Side-chain requirements of an antibody Fv directed against ThiS

The site considered here, on the sulfur carrier protein ThiS from Betaproteobacteria, poses a mixed chemical problem. Leucine, isoleucine and alanine lie among serines and flexible basic side chains, so a binder must cover nonpolar surface while compensating any polar group it takes out of water. All structures and binding effects described here are computed, not measured.

Target sequence: MEIELNGVSRQISHGSSVADLVAALSLTGKALAVAVNREVVSSNRWHEHVLESTDRVDIVRAIGGG

Starting Fv: VH: QVQLVQSGAEVKKPGASVKVSCKAFGYTFTDDLIHWVRQAPGQGLEWVGWIDPEDGETKYAQKFQGRVTMTRDTSISTAYMELSRLRSDDTAVYYCARGLMQRDRDDLDVWGQGTMVTVSS VL: DIQMTQSPSSVSASVGDRVTIACRASQDSWFRVNWYQQRPGKAPQLLIYAADKLESGVPSRFSGSGSGTDFTLTINSLQPEDFATYYCQQYFKGTSTFGGGTKLEIK

Predicted structure:
């Protein structure tokens, strides 16, 4: 399935959660801010949020001074 | 201007250990991973592992598990790779490389110059 | 861990030719494949990231394609400076693997 990741179309596995995406990008356990369709998804909800085709996903590293 | 500078060549005997350093310049050291990749003479690239300088988390290739230790000193923007119980087939050039960790990038965009480690009896 | 099978292991071509190099991942790696060029005696240099994105400063004759398990690097209109060894790399779920390399010899 196709999503828009940080403004670029990407092919990912159908049925992937936000947590699956974070893991696939080798970002598990990192301080991140994730939004899907302009709505922030808290890290404790990443496992339950299943991505759909054409979802707009924005991932940024949280910058908290370390 | 981003640069990784590695320590000099090493000659070691079988059974010894080697510690290679990689000093980062021109970016915030804790923002991205440092990967280690080796290349035996006349052979291909072999991934050794990475360290996240932010928290010290590491991941190693299965082949090196138990023999490699990666560390860092954030006060001097330097990563280290130590390989123990050296064998002659550990003779290789050892590279450090910056692994971009942001967003959807996962590439090794900046490489050190390489450190030749020679293991001979 | 994911295996990367790269082919061919070597190729001989003339200036102006088009060359295609293939990599196959043992598992679905989405778009998480990069391509590197290594000239003799030098560190590798990034050419392509995220399967098909050209790194800044890399000539447009280089292109990447593929997703899932099958990936290609294409060099259009070979130049003398393209004599090098080329590597694919996957980085999926925290671990990385390189292909075995393709040595490109310019006739």
């Amino acid at each position: 399935m196709e999503i828009e990741l940080n403004g670029v179309s990407r092919q990912i596995s159908h049925g992937s959660s936000v947590a699956d995406l974070v893991a696939a990008l080798s970002l598990t356990g990192k301080a991140l801010a994730v939004a899907v369709n302009r709505e922030v998804v808290s890290s404790n909800r990443w496992h339950e949020h299943v991505l759909e085709s054409t979802d707009r996903v924005d991932i940024v590293r949280a910058i908290g001074g370390g | 201007q981003v640069q990784l500078v590695q320590s000099g060549a090493e000659v070691k005997k079988p059974g010894a250990s080697v510690k290679v350093s990689c000093k980062a310049f021109g970016y915030t050291f804790t923002d991205d991973l440092i990967h280690w990749v080796r290349q035996a003479p006349g052979q291909g690239l072999e991934w050794v592992g990475w360290i996240d300088p932010e928290d010290g988390e590491t991941k190693y290739a299965q082949k090196f598990q138990g023999r490699v230790t990666m560390t860092r000193d954030t006060s001097i923007s330097t990563a280290y790779m130590e390989l123990s119980r050296l064998r002659s087939d550990d003779t290789a050039v050892y590279y450090c490389a910056r692994g971009l960790m942001q967003r959807d990038r996962d590439d090794l965009d900046v490489w050190g110059q390489g450190t030749m480690v020679t293991v001979s009896s | 861990d994911i295996q990367m099978t790269q082919s061919p292991s070597s190729v001989s071509a003339s200036v102006g030719d088009r060359v295609t190099i293939a990599c196959r991942a043992s598992q679905d790696s989405w778009f998480r494949v990069n391509w590197y060029q290594q000239r003799p005696g030098k560190a590798p240099q990034l050419l392509i990231y995220a399967a098909d994105k050209l790194e800044s400063g890399v000539p447009s004759r280089f292109s990447g394609s593929g997703s899932g398990t099958d990936f290609t690097l294409t060099i259009n209109s070979l130049q003398p400076e393209d004599f090098a060894t080329y590597y694919c790399q996957q980085y999926f779920k925290g671990t990385s693997t390189f292909g075995g390399g393709t040595k490109l010899e310019i006739k």

HC and LC mark the binder's heavy and light chains, each numbered sequentially rather than by an antibody scheme; residues without a prefix belong to ThiS. Each candidate is built on and compared with the current lead, initially the starting Fv.

(1) Modeling suggests that HC p.Thr30Lys with LC p.Phe31Ile greatly loosens binding. In the lead, HC Thr30 grazes Arg61 and LC Phe31 rests against Arg10. The candidate has no reliable pose, so repulsion from Arg61 and loss of aromatic packing are only possible explanations.

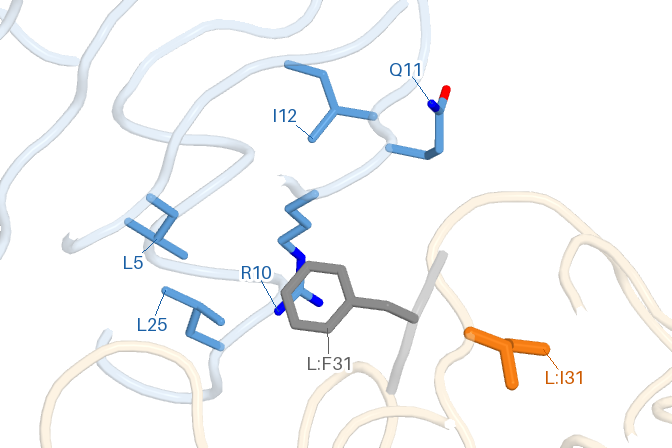
LC p.Phe31Ile near Arg10, Gln11 and Ile12, with the old side chain gray, the new one orange and target residues blue. These views use one predicted model apiece and draw its polar contacts as dashes; only those that persist from model to model count as bonds in the text.

(2) Computationally, the candidate carrying HC p.Asp104Glu and LC p.Trp30Leu binds less well than the current lead. HC Asp104 ordinarily pairs with Arg10, while LC Trp30 covers Ile12, Leu21 and Ala24 and hydrogen-bonds to Ser13. The new geometry is uncertain, but leucine offers neither the indole's breadth nor its donor group.

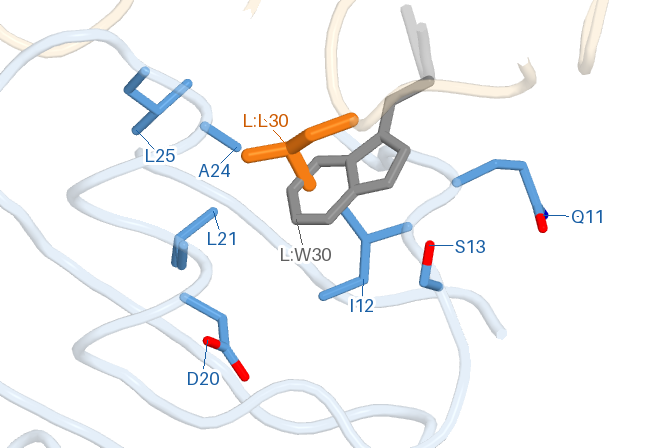
LC p.Trp30Leu, superposed on the earlier pose, with Ile12, Ser13, Leu21 and Ala24.

(3) With HC p.Glu54Arg, HC p.Asp55Thr and LC p.Lys93Phe introduced, predicted affinity falls sharply. No dependable complex emerges. The edits remove an acid paired with Lys30, put positive charge near Arg61 and alter a residue whose backbone bonds to Ala24; any of these might contribute.

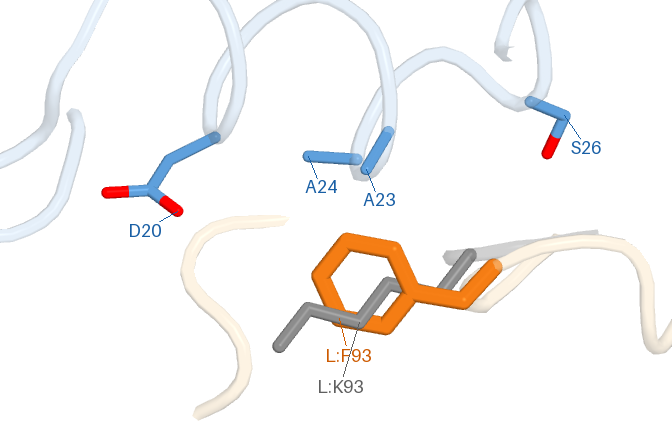
LC p.Lys93Phe, superposed on the earlier pose, with Ala23, Ala24 and Ser26.

(4) For HC p.Glu54Asp, LC p.Asp28Ser and LC p.Tyr91Pro, the model expects binding to fall steeply. All three original residues touch ThiS only marginally, and the candidate cannot be placed reliably, so contacts do not explain the loss. Proline may distort CDR-L3.

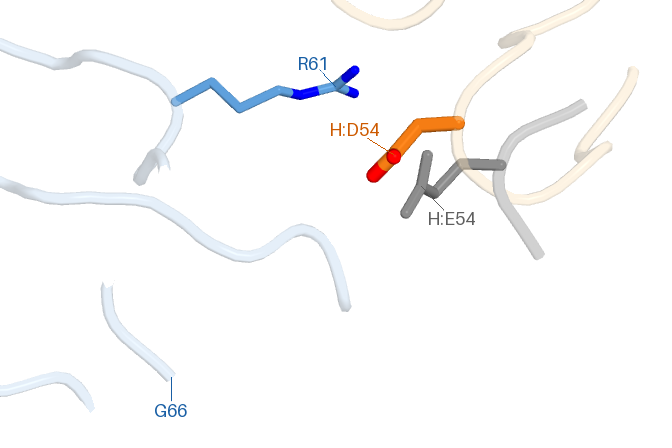
HC p.Glu54Asp near Arg61 and Gly66.

(5) The prediction for HC p.Glu57Trp, LC p.Phe92Val and LC p.Lys93Phe amounts to a setback. In the lead, HC Glu57 forms a salt bridge with Lys30, and both LC residues engage Ala24. Lost charge pairing and reduced packing are plausible causes, although the new arrangement is unresolved.

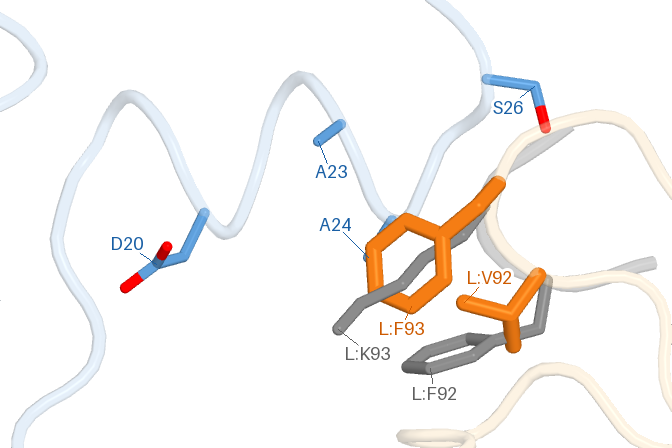
LC p.Lys93Phe and LC p.Phe92Val near Ala23, Ala24 and Ser26.

(6) Modeling indicates that HC p.Asp31Asn, HC p.Glu54Ala and LC p.Asp28Gly together weaken binding substantially. HC Asp31 originally bonds to Arg61 through its backbone, and the other two are peripheral. No convincing pose results; removing three acids may reduce attraction to the site's basic residues.

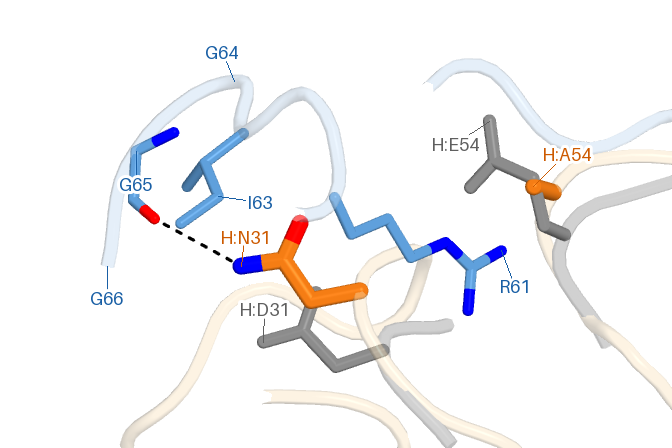
HC p.Asp31Asn and HC p.Glu54Ala near Arg61, Ile63 and Gly64.

(7) By computation, the candidate with HC p.Asp32Glu, LC p.Trp30Lys and LC p.Gly94Leu compares very unfavorably with the current lead. Its placement is uncertain. Lysine would bring charge to the nonpolar patch beneath LC Trp30, and leucine could disturb the backbone bond from LC Gly94 to Ser26. HC Asp32 has no persistent contact to lose.

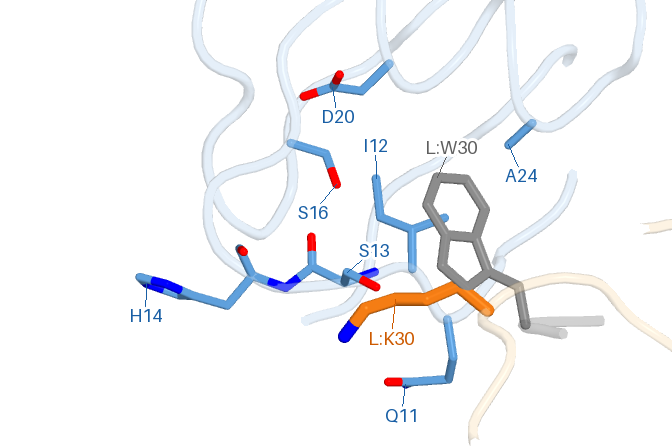
LC p.Trp30Lys, superposed on the earlier pose, with Ile12, Ser13 and Asp20.

(8) Once HC p.Glu57Asp, LC p.Tyr91Phe and LC p.Lys93Leu are introduced, computed affinity drops markedly. A shorter acid may reach Lys30 less easily, and the LC edits may shift the loop beside Ala24. Without a trustworthy pose, both ideas remain conjecture.

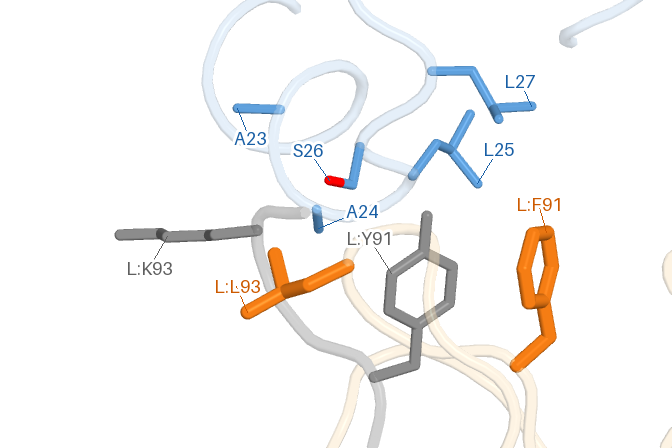
LC p.Lys93Leu and LC p.Tyr91Phe near Ala24, Leu25 and Ser26.

(9) For HC p.Asp52Phe, HC p.Asp104Arg and LC p.Tyr91Arg, the model anticipates much weaker binding. In the lead, HC Asp52 pairs with Lys30 and Arg61, and HC Asp104 with Arg10. No clear pose is found, but losing both acids while adding two arginines probably undermines charge complementarity.

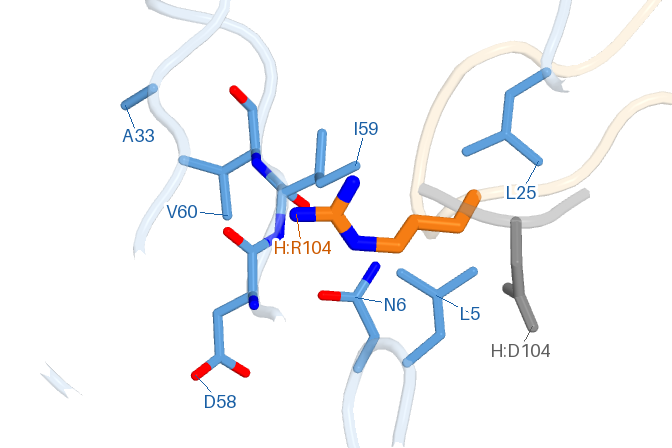
HC p.Asp104Arg, superposed on the earlier pose, with Leu5, Asn6 and Ile59.

(10) The modeled complex suggests that HC p.Trp50Tyr with LC p.Arg32Phe tightens binding, and this candidate becomes the current lead. HC Tyr50 hydrogen-bonds to Ser26, whereas tryptophan makes no lasting contact. LC Phe32 gives up arginine's hydrogen bonds to the Ala24 and Leu25 backbone and lies against both residues, which plausibly suits their nonpolar side chains. LC Gly94 loses its bond to Ser26. Neither edit can be credited alone.

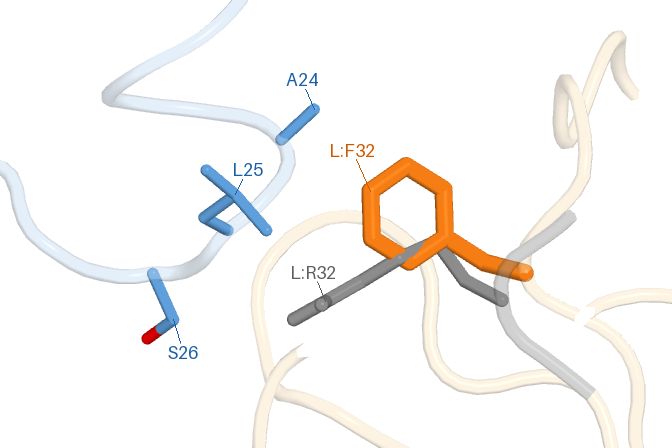
LC p.Arg32Phe near Ala24, Leu25 and Ser26.

(11) Computationally, the candidate bearing LC p.Trp30Ile, LC p.Phe32Leu and LC p.Gly94Tyr binds far less well than the current lead. Two rings covering the helix around Ala24 give way to smaller side chains, while a marginally contacting glycine gains bulk. Poorer fit is likely, though no pose is secure.

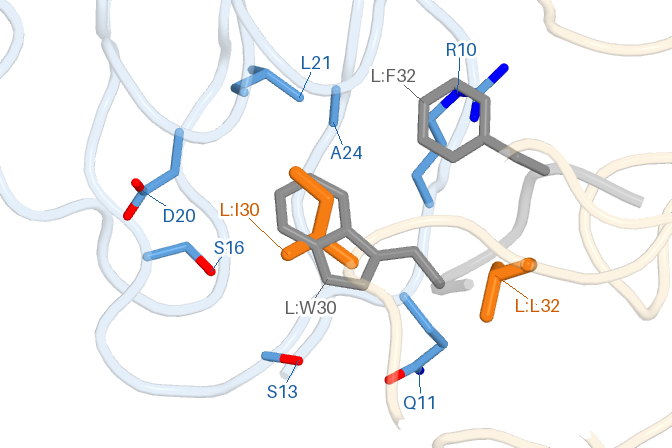
LC p.Trp30Ile and LC p.Phe32Leu near Ser13, Leu21 and Ala24.

(12) With HC p.Asp104Ile, LC p.Phe31Trp and LC p.Lys53Asp introduced, predicted affinity rises, and all three are carried forward. HC Ile104 trades a salt bridge with Arg10 for packing against Leu25, Leu27 and Ile59. LC Asp53 now pairs with Arg10, replacing a like charge, and LC Trp31 adds Leu5 and Gln11 to that position's Arg10 and Ile12 contacts. The HC Asp31 backbone also bonds to Arg61. Both burial and relieved repulsion may contribute.

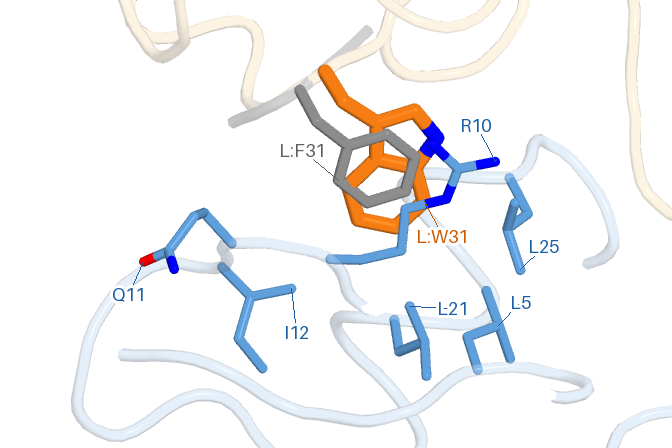
LC p.Phe31Trp near Leu5, Arg10, Gln11 and Ile12.

(13) The prediction for HC p.Ile104Asp, LC p.Ser29Ile and LC p.Trp31Asp amounts to an improvement, making this the current lead. LC Asp31 gives up packing against Leu5 and Ile12 but gains a salt bridge with Arg10 and hydrogen bonds to the Gln11 backbone, apparently a good match for this strand. The restored HC Asp104 exchanges nonpolar contacts for a backbone bond to Arg10, while LC position 29 still makes no stable contact. Elsewhere, packing against Asp20, Arg10 and Gln11 grows, although LC Asp53 loses its bridge to Arg10 and HC Asp31 its bond to Arg61.

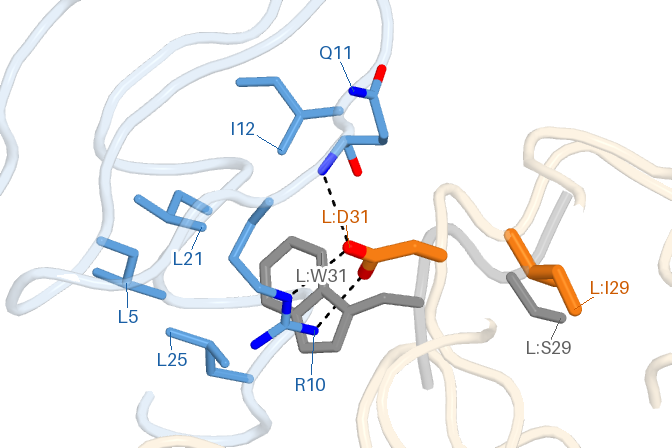
LC p.Trp31Asp and LC p.Ser29Ile with Arg10, Gln11 and Ile12.

(14) The modeled complex suggests that HC p.Glu54Ser, LC p.Ala50Asp and LC p.Phe92Val greatly loosen binding. LC Asp50 adds a salt bridge to Arg10, but LC Val92 scarcely reaches Ala24, and HC position 54 remains peripheral. Another acid at an already paired arginine may not repay the lost aromatic packing.

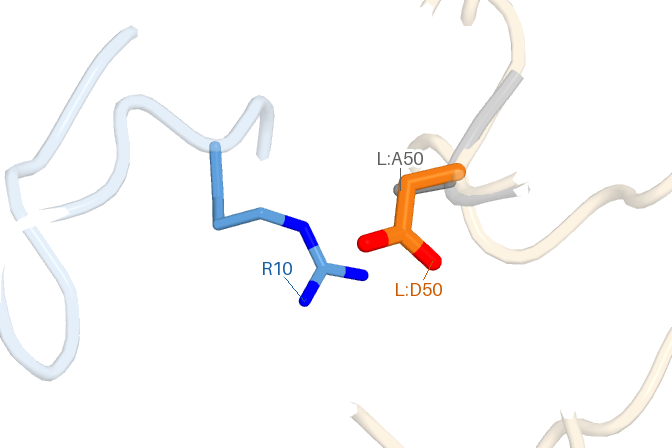
LC p.Ala50Asp beside Arg10.

(15) By computation, the candidate carrying LC p.Trp30Tyr and LC p.Lys93Leu binds much less favorably than the current lead. Its pose is undetermined. Tyrosine may fail to span the surface that tryptophan covers from Ile12 to Ala24, or leucine may unsettle the backbone bond to Ala24.

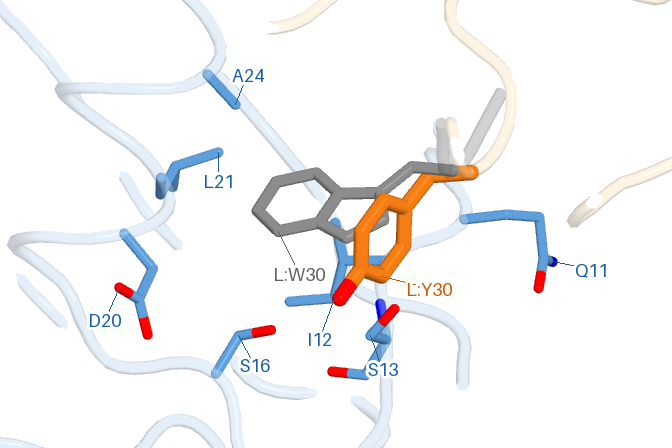
LC p.Trp30Tyr, superposed on the earlier pose, with Ile12, Ser13, Asp20 and Ala24.

(16) With HC p.Asp31Phe, HC p.Asp104Ile and LC p.Asp31Glu in place, modeled affinity falls steeply. LC Glu31 keeps the Gln11 bonds but loses the Arg10 salt bridge, perhaps because it is too long, and LC Asp28 loses its bond to Ser13. New contacts, including HC Phe31 against Ile63 and HC Ile104 against Arg10, do not compensate. Since HC Ile104 also occurs in candidate 12, its effect may depend on context.

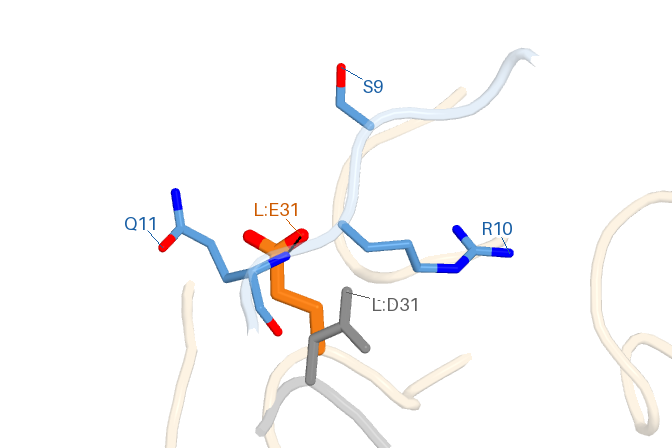
LC p.Asp31Glu near Ser9, Arg10 and Gln11.

(17) For HC p.Glu57Phe and LC p.Trp30Ser, the model expects a large decline in binding. HC Phe57 cannot form the Lys30 salt bridge. LC Ser30 still touches Ile12 and bonds to Ser13 but leaves Ser16, Asp20, Leu21 and Ala24, and HC Lys59 loses its bond to Ser26. Lost coverage and lost charge pairing may both matter.

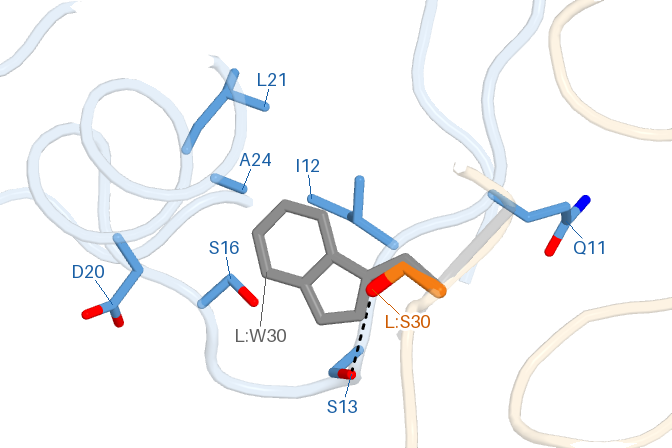
LC p.Trp30Ser with Ile12, Ser13, Leu21 and Ala24.

(18) The prediction for LC p.Trp30Tyr with LC p.Phe32Arg amounts to a major setback. Both original rings rest on the helix around Ala24, and no credible pose survives their replacement. This agrees with candidates 10 and 15 without isolating either edit.

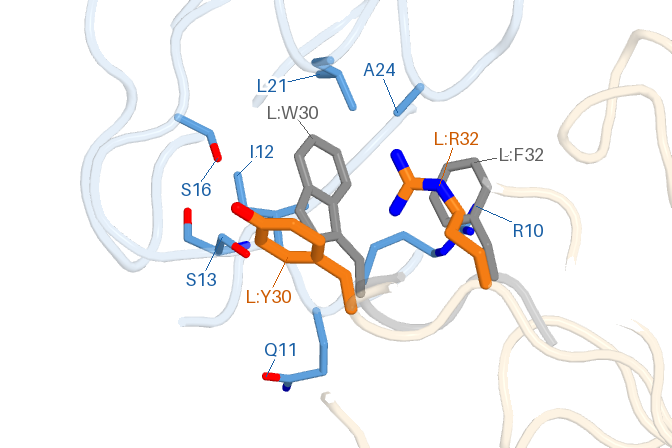
LC p.Trp30Tyr and LC p.Phe32Arg, superposed on the earlier pose, with Ile12, Leu21 and Ala24.

Candidate 13 is the best design overall, with a confidently modeled interface and far better predicted binding than the starting Fv. Its net edits are HC p.Trp50Tyr, LC p.Ser29Ile, LC p.Phe31Asp, LC p.Arg32Phe and LC p.Lys53Asp.

Final sequence: VH: QVQLVQSGAEVKKPGASVKVSCKAFGYTFTDDLIHWVRQAPGQGLEWVGYIDPEDGETKYAQKFQGRVTMTRDTSISTAYMELSRLRSDDTAVYYCARGLMQRDRDDLDVWGQGTMVTVSS VL: DIQMTQSPSSVSASVGDRVTIACRASQDIWDFVNWYQQRPGKAPQLLIYAADDLESGVPSRFSGSGSGTDFTLTINSLQPEDFATYYCQQYFKGTSTFGGGTKLEIK

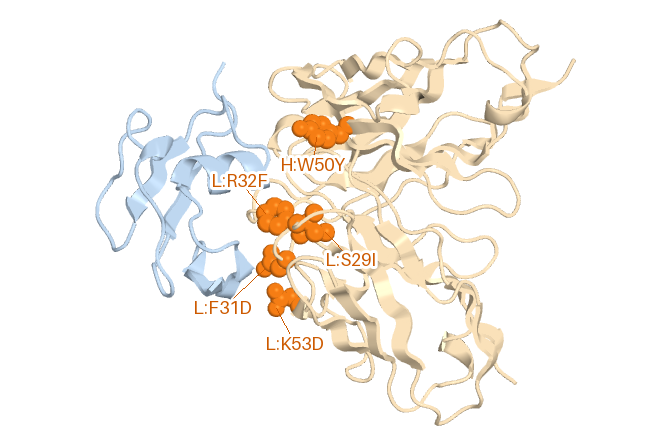
The final complex, with ThiS pale blue, the binder pale orange and side chains that differ from the start as orange spheres.

Because every candidate combines edits, preferences at single positions remain inferences. The predictions favor aromatic coverage of the helix and its surroundings: tryptophan at LC 30, reaching from Ile12 to Ala24, and phenylalanines at LC 32 and LC 92. At Arg10 and Gln11 they favor a short acid, LC Asp31, supported by hydrogen bonds from LC Tyr91 and the HC Asp104 backbone. Lys30 is best met by HC Asp52, HC Asp55 and HC Glu57, and Ser26 by hydrogen-bonding side chains such as HC Tyr50 and HC Lys59.

The predictions disfavor shrinking the helix-facing aromatics, removing or shortening the acids around Lys30, and placing bulky hydrophobic residues at LC 93 or LC 94, where the loop's backbone approaches Ala24. Overall, they favor broad rings over the nonpolar patch, flanked by acids of the right length for the neighboring basic residues.